The target was a Staphylococcus pathogenicity island protein: MNQQKLEILTLISYQLRKSVNDQYESYEHTVTENGKETTYQVNREQHLEEVMKWATQQLKNNFEIGE

The starting nanobody, numbered sequentially, was: QVQLVESGGGLVQPGGSLRLSCVASGFNPLLRKFYQAGWFRQAPGKEREGLSRIVSYGGDTTSYSDSVKGRFTISRDNAKNTVYLQMNSLKPEDTAVYYCARTHDPFASLNNMDYWGQGTQVTVSS

The two are predicted to dock like this:
């Protein structure tokens, strides 16, 4: 496994563990629109869904994993 | 053991400059390139104020609060595990304890950083 793939797996592992451990009712997310950052609140279900989508995309982008 | 240590604070005259450093240790070296870092300050009797953020997930993005934009600059040196705040044109109202914070979480905001330093005092006075 090359260094870049190990770094990506390490980042994914970090975020997954953190998402399990950070048991909040509300999370602050930021989106960029037309060069401006907007911050909004999401509940835990929405937050976990975004984390899982992000992790899946990292795996797809950095590994030869089928859909 | 993860630690963030600020340095570079002190007493300075109005109009002066200071450069703060935030040295990180104990972080996983495989995550060195993937983090958000921020600078905050808290004056006596006031809530902690977010000043600046640098985000490093595929490229550097910086942001600043209106109170410091144009006067303060955040930067980093990953080889030294250090994040900097260059403070120019300092005013008495910049007097505060300054903190750095860091997280590897791409979903965290300035309000939800995981690791915090102990703070360094900055005093701007004639």
């Amino acid at each position: 496994m090359n260094q870049q793939k190990l770094e990506i797996l390490t980042l994914i592992s970090y975020q997954l563990r953190k998402s399990v451990n950070d048991q909040y009712e509300s999370y602050e997310h930021t989106v960029t629109e037309n060069g401006k950052e907007t911050t909004y609140q999401v509940n835990r279900e929405q937050h976990l869904e975004e984390v899982m989508k992000w992790a899946t995309q990292q795996l797809k982008n950095n590994f030869e994993i089928g859909e | 053991q993860v630690q963030l240590v600020e340095s570079g604070g002190g007493l300075v005259q109005p109009g002066g400059s200071l450069r703060l450093s935030c040295v990180a240790s104990g972080f996983n070296p495989l995550l060195r390139k993937f983090y958000q870092a921020g600078w905050f300050r808290q004056a006596p009797g006031k809530e902690r104020e977010g000043l600046s953020r640098i985000v490093s997930y595929g490229g550097d993005t910086t942001s600043y609060s209106d109170s410091v934009k144009g006067r303060f600059t955040i930067s980093r040196d990953n080889a030294k595990n250090t994040v900097y705040l260059q403070m120019n044109s300092l005013k008495p109202e910049d007097t505060a304890v300054y903190y750095c914070a860091r997280t590897h979480d791409p979903f965290a905001s300035l309000n939800n950083m995981d690791y915090w330093g102990q703070g360094t005092q900055v005093t701007v006075s004639s």

Nothing was measured; every structure and outcome here was predicted by a model.

Our first step made three binder mutations, Asp105→Ser/Pro106→Arg/Asp114→Glu. Both aspartates had formed salt bridges with target Lys18, while the proline lay against target Gln15 and Trp54. Computed binding was tighter, and this became the running best. Ser105 and the Arg106 backbone hydrogen-bonded to Gln15, and Glu114 leaned on Lys18 while keeping its bridge. No single mutation could take the credit.

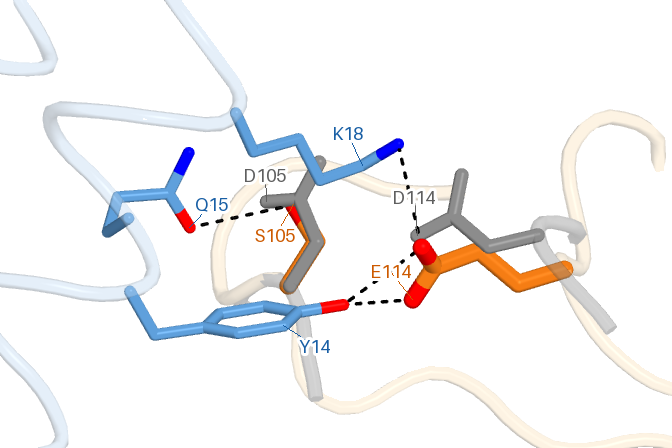
Asp105→Ser/Asp114→Glu near Tyr14, Gln15 and Lys18, with old side chains gray, new ones orange and target residues blue. Only one of the repeated predictions is pictured each time, with dashes for its possible hydrogen bonds; some don't hold up in repeat predictions, and the text doesn't count them.

Next came Leu110→Phe, at a CDR3 position without lasting target contact. It was flagged as probably neutral for predicted affinity and was not kept. The ring only grazed target Glu37, apparently too little to matter.

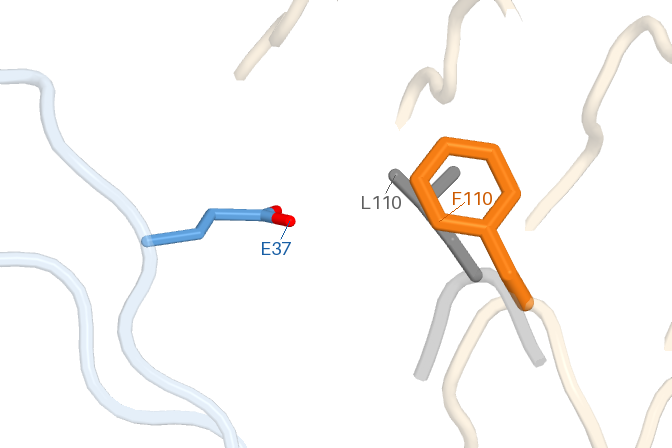
Leu110→Phe near target Glu37.

Leu110→Glu put a charge in place of that same leucine. The model suggested that affinity stayed about where it was. Glutamate found no steady partner either, so leucine remained.

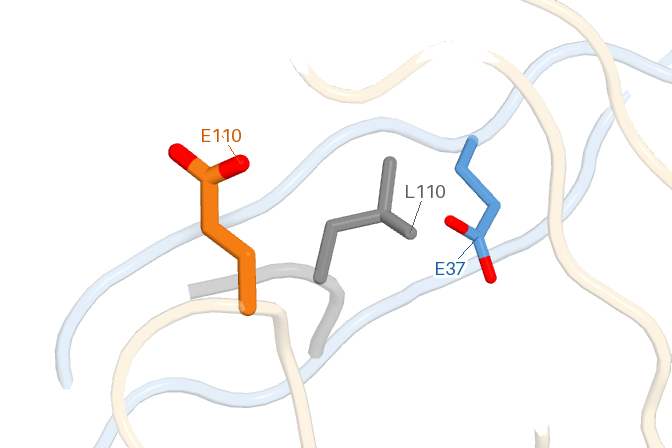
Leu110→Glu near target Glu37.

Lys33→Arg/Arg106→Val replaced a lysine paired with target Glu7 and an arginine touching target Gln15 and Trp54. Computed binding was essentially unaltered, and the running best stood. Arg33 preserved the salt bridge, and Val106 kept the backbone hydrogen bond, which needs no particular side chain. Valine also reached target Leu11 as binder Tyr57 lost it, perhaps an even trade.

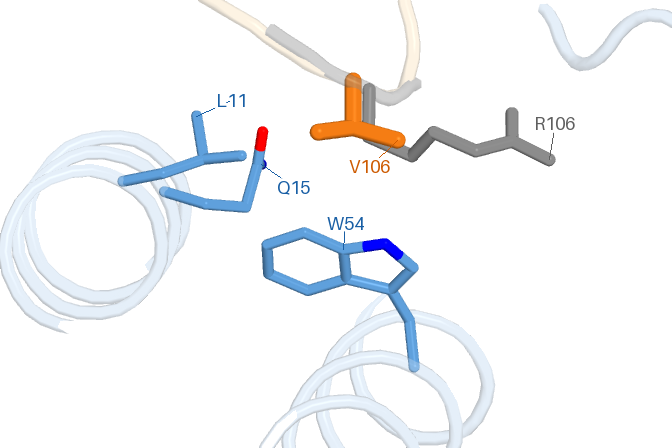
Arg106→Val with target Leu11, Gln15 and Trp54.

Arg53→Pro/Glu114→Arg changed two salt-bridging residues, the partners of target Glu37 and Lys18 respectively. The pair was flagged for a large predicted affinity loss. The model could not place this binder reliably, leaving no contacts to read. Proline may have strained the backbone, or arginine may have repelled Lys18.

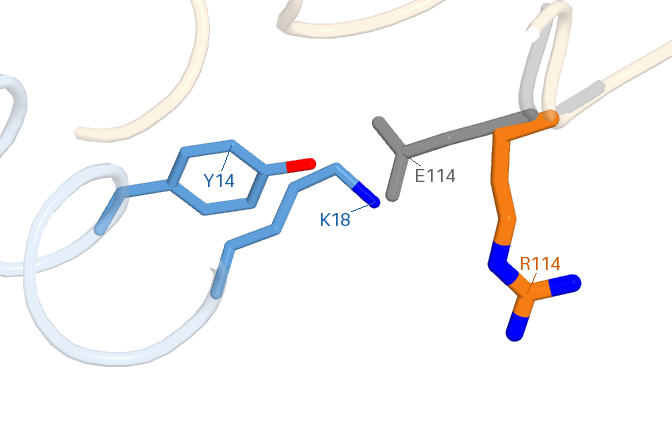
Glu114→Arg, laid onto the earlier design's pose, with target Tyr14 and Lys18.

Ser105→Asp restored the starting residue where serine had hydrogen-bonded to target Gln15 and touched Lys18. The model suggested higher affinity, making this the running best. Aspartate kept both contacts and took over the Lys18 salt bridge from binder Glu114. That pairing seemingly outweighed the like charge of target Asp22 nearby.

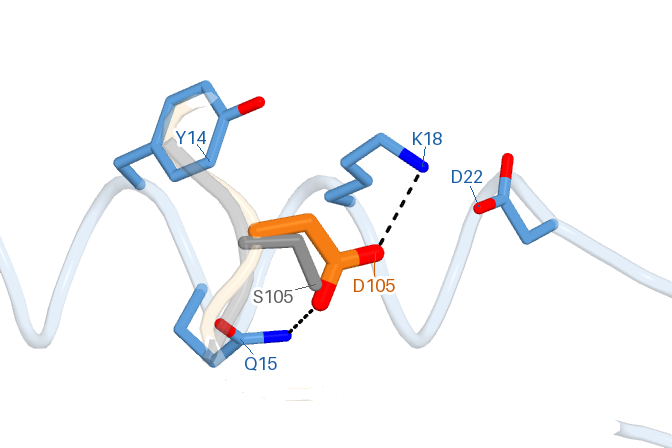
Ser105→Asp with target Gln15, Lys18 and Asp22.

The next step was Leu30→His/Glu114→Asp. The leucine had rested on target Leu6, Glu7 and Thr10, and the glutamate had met target Tyr14 and Lys18. Computed binding was weaker. His30 hydrogen-bonded to target Gln3 but gave up Glu7 and Thr10, while Asp114 bridged to Lys18. Lost packing along the helix was a plausible cause, though this step did not separate the mutations.

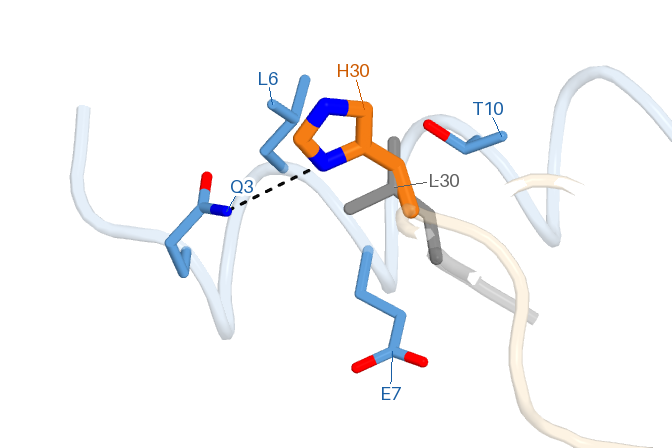
Leu30→His with target Gln3, Leu6, Glu7 and Thr10.

In CDR2, Arg53→Lys/Tyr57→Phe changed the arginine bridging to target Glu37 and the ring lying on target Leu11. Flagged for a predicted affinity gain, both were carried into the running best. Lys53 added packing to its salt bridge, and Phe57 stayed on Leu11. Binder Ser63 and Asn111 also settled against target Lys36 and Glu28 respectively, although Ser63 lost a hydrogen bond to Glu37. Either mutation may have helped the binder sit more snugly on the target's strands.

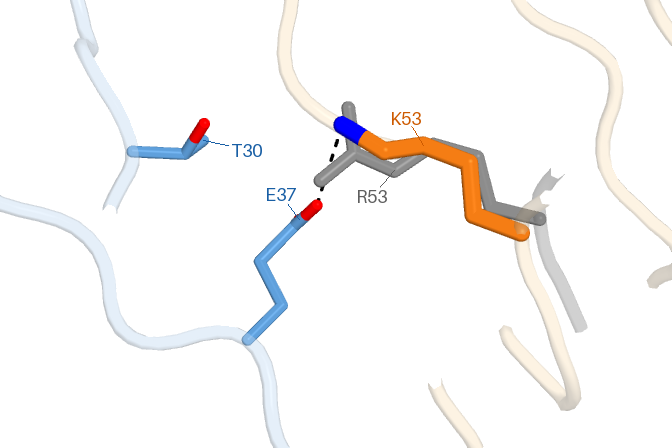
Arg53→Lys with target Thr30 and Glu37.

Asn111→Val replaced an amide hydrogen-bonded to target Glu28. The model suggested lower affinity. Valine only brushed Glu28, and framework contacts with target Asn34 and Lys36 disappeared. That carboxylate probably needed a hydrogen-bond donor, which valine's side chain lacks.

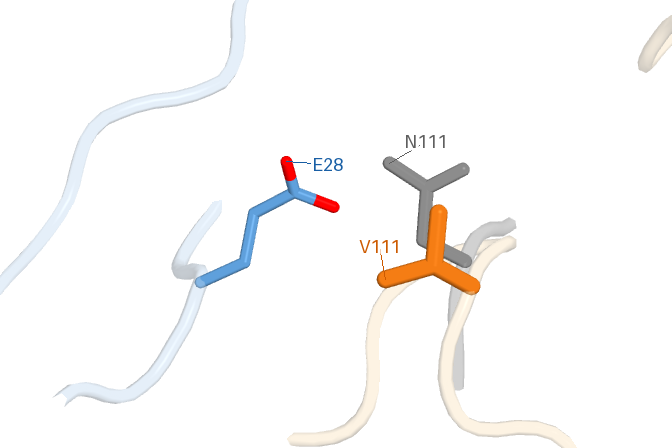
Asn111→Val beside target Glu28.

Phe107→Asn exchanged a ring nestled among target Gln15, His47, Glu50, Val51 and Trp54. Computed binding was weaker. Asparagine touched target His29 and His47 and hydrogen-bonded to Glu50, which also paired with binder Arg106. These polar gains apparently could not replace the packing against Val51 and Trp54.

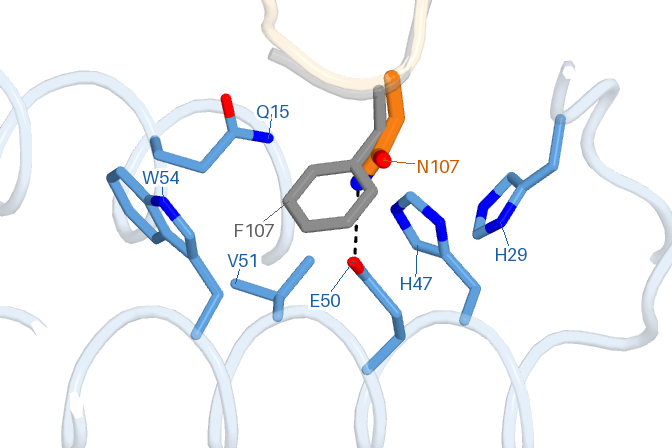
Phe107→Asn with target His47, Glu50, Val51 and Trp54.

Phe34→Glu changed the CDR1 ring covering target Glu7, Ile8 and Leu11. The flag was for a large predicted loss of affinity. Glutamate retained only Leu11, and binder Lys33 lost its bridge to Glu7. An acid was presumably ill suited to a hydrophobic patch bordered by another acid.

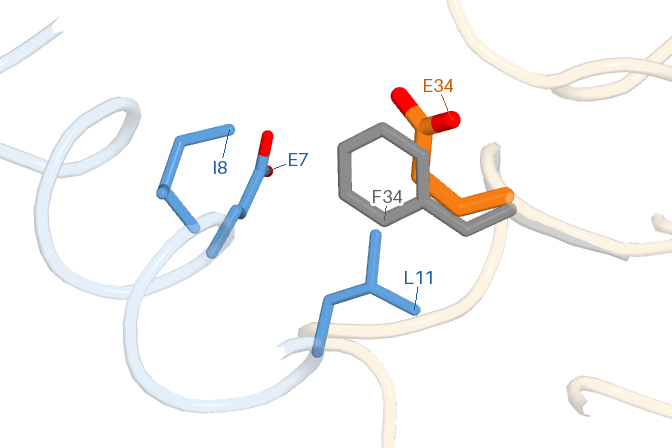
Phe34→Glu with target Glu7, Ile8 and Leu11.

Phe34→Ile/Phe107→Tyr then changed both rings, the one over target Ile8 and the one beside target Trp54. The model suggested far lower affinity. Ile34 reached only Leu11, Tyr107 gained His29 but lost Glu50 and Trp54, and binder Lys33 and Asn111 lost their partners. Shape seemed to matter even among related side chains, though the blame could not be divided.

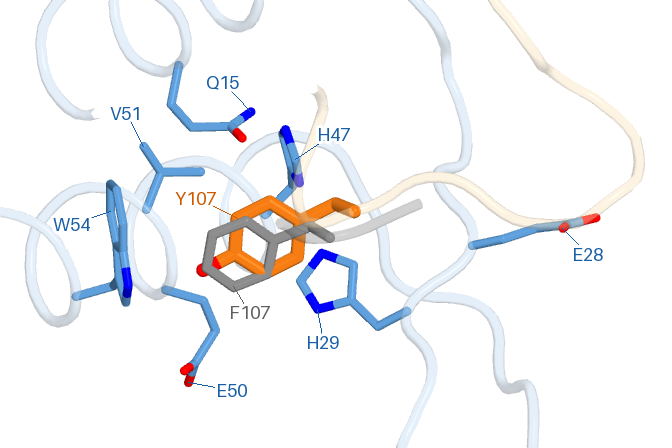
Phe107→Tyr with target His29, His47, Glu50 and Trp54.

Thr103→Tyr enlarged a residue that only skimmed target Tyr14. Computed binding was much weaker. Tyrosine found no stable contact, and binder Thr61, Ser63 and Tyr64 lost contacts with target Thr32, Lys36 and Gly35. The bulk may have shifted how the binder sat, but local contacts did not explain the loss.

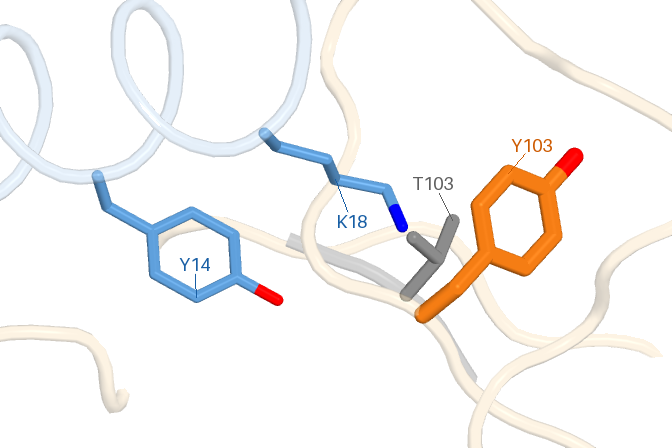
Thr103→Tyr near target Tyr14 and Lys18.

Next door, His104→Asn replaced a ring resting on target Tyr14. The prediction flagged little change in affinity, and histidine stayed. Asparagine lay against Tyr14 too, suggesting that this contact did not require a ring.

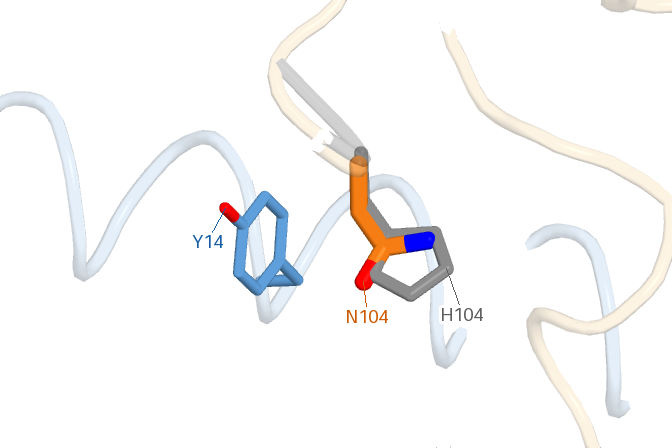
His104→Asn beside target Tyr14.

Glu114→Asp, now alone, shortened the acid that hydrogen-bonded to target Tyr14 and touched Lys18. The model left affinity about where it was, so glutamate remained. Asp114 lost the hydrogen bond and took the Lys18 bridge from binder Asp105, perhaps a balanced exchange. This hinted that His30 had caused the earlier loss, though the running best had since changed.

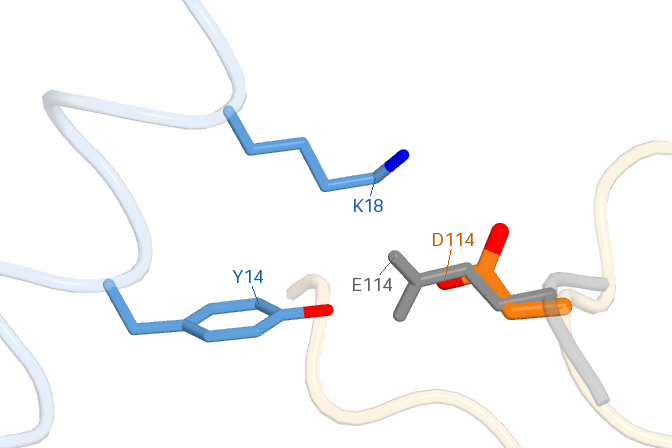
Glu114→Asp with target Tyr14 and Lys18.

Phe57→Leu/Phe107→Leu replaced the ring on target Leu11 and the ring reaching from target Gln15 to Trp54. Computed binding was far weaker. Leu57 made only glancing contact with Leu11 and Trp54, and Leu107 kept just His47 and Val51. Hydrophobicity without a broad aromatic face was probably insufficient at one or both sites.

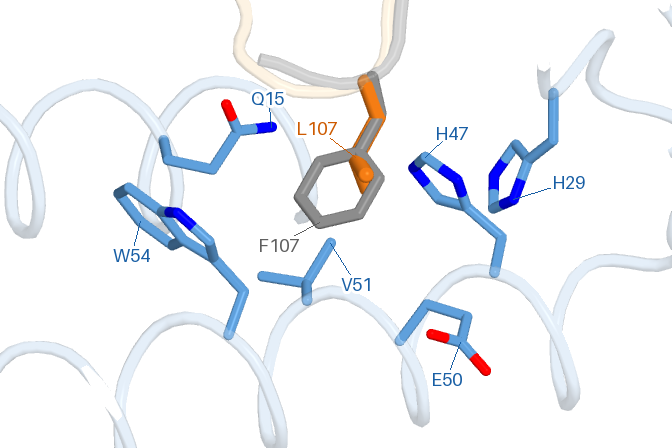
Phe107→Leu with target Gln15, His47, Val51 and Trp54.

His104→Asp/Asn111→Leu/Asn112→Ser changed the histidine on target Tyr14 and two asparagines, the first bonded to target Glu28 and the second scarcely reaching it. The trio was flagged for a large drop in predicted affinity. Asp104 still met Tyr14, but Leu111 only grazed Glu28 and Ser112 had no steady partner. Binder Glu114 also lost its bond to Tyr14. The missing donor at 111 echoed the valine result, although any of the three could have contributed.

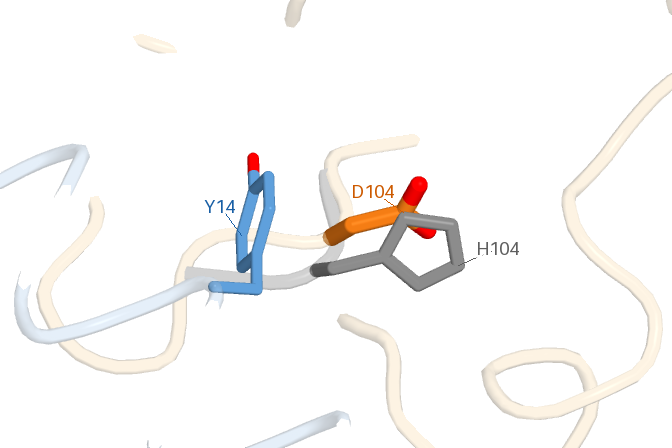
His104→Asp beside target Tyr14.

Lys33→Tyr replaced the salt-bridge partner of target Glu7. The model suggested lower affinity. Tyrosine lay against Glu7 and made a backbone hydrogen bond to it, but offered no charge. Since arginine had been tolerated here, positive charge was probably what counted.

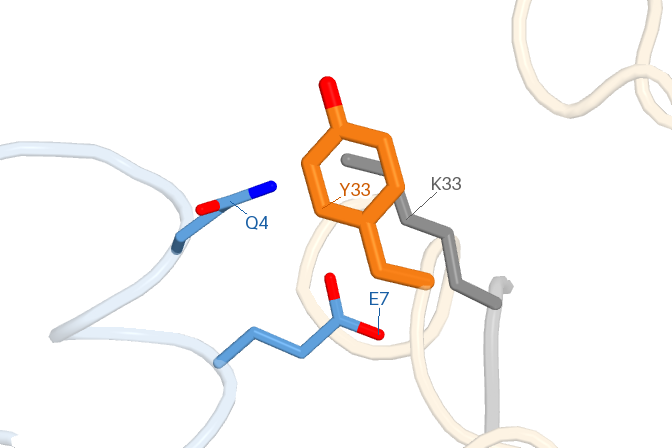
Lys33→Tyr with target Gln4 and Glu7.

The overall best carried Arg53→Lys/Tyr57→Phe/Pro106→Arg/Asp114→Glu and was predicted to bind far better than the start, with a confidently modelled interface: QVQLVESGGGLVQPGGSLRLSCVASGFNPLLRKFYQAGWFRQAPGKEREGLSKIVSFGGDTTSYSDSVKGRFTISRDNAKNTVYLQMNSLKPEDTAVYYCARTHDRFASLNNMEYWGQGTQVTVSS

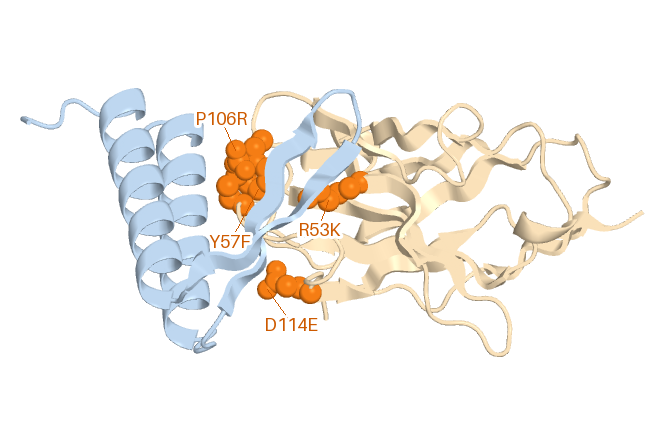
The final complex, target pale blue and binder pale orange, with side chains that differ from the start as orange spheres.

So what did this target want? Against its helices, the predictions favored phenylalanine at binder positions 34 and 107, supported by binder Leu30, Leu31 and Phe57. Around that core they favored matched charges: positive side chains at 33 and 53 for target Glu7 and Glu37, and acids at 105 and 114 near target Lys18. At 111 they preferred asparagine, a hydrogen-bond donor for target Glu28.

Binder positions 104, 106 and 110 tolerated some variety. What the predictions argued against was replacing the core rings, dropping the charge at 33, making 111 hydrophobic, adding bulk at 103, or combining proline at 53 with a reversed charge at 114.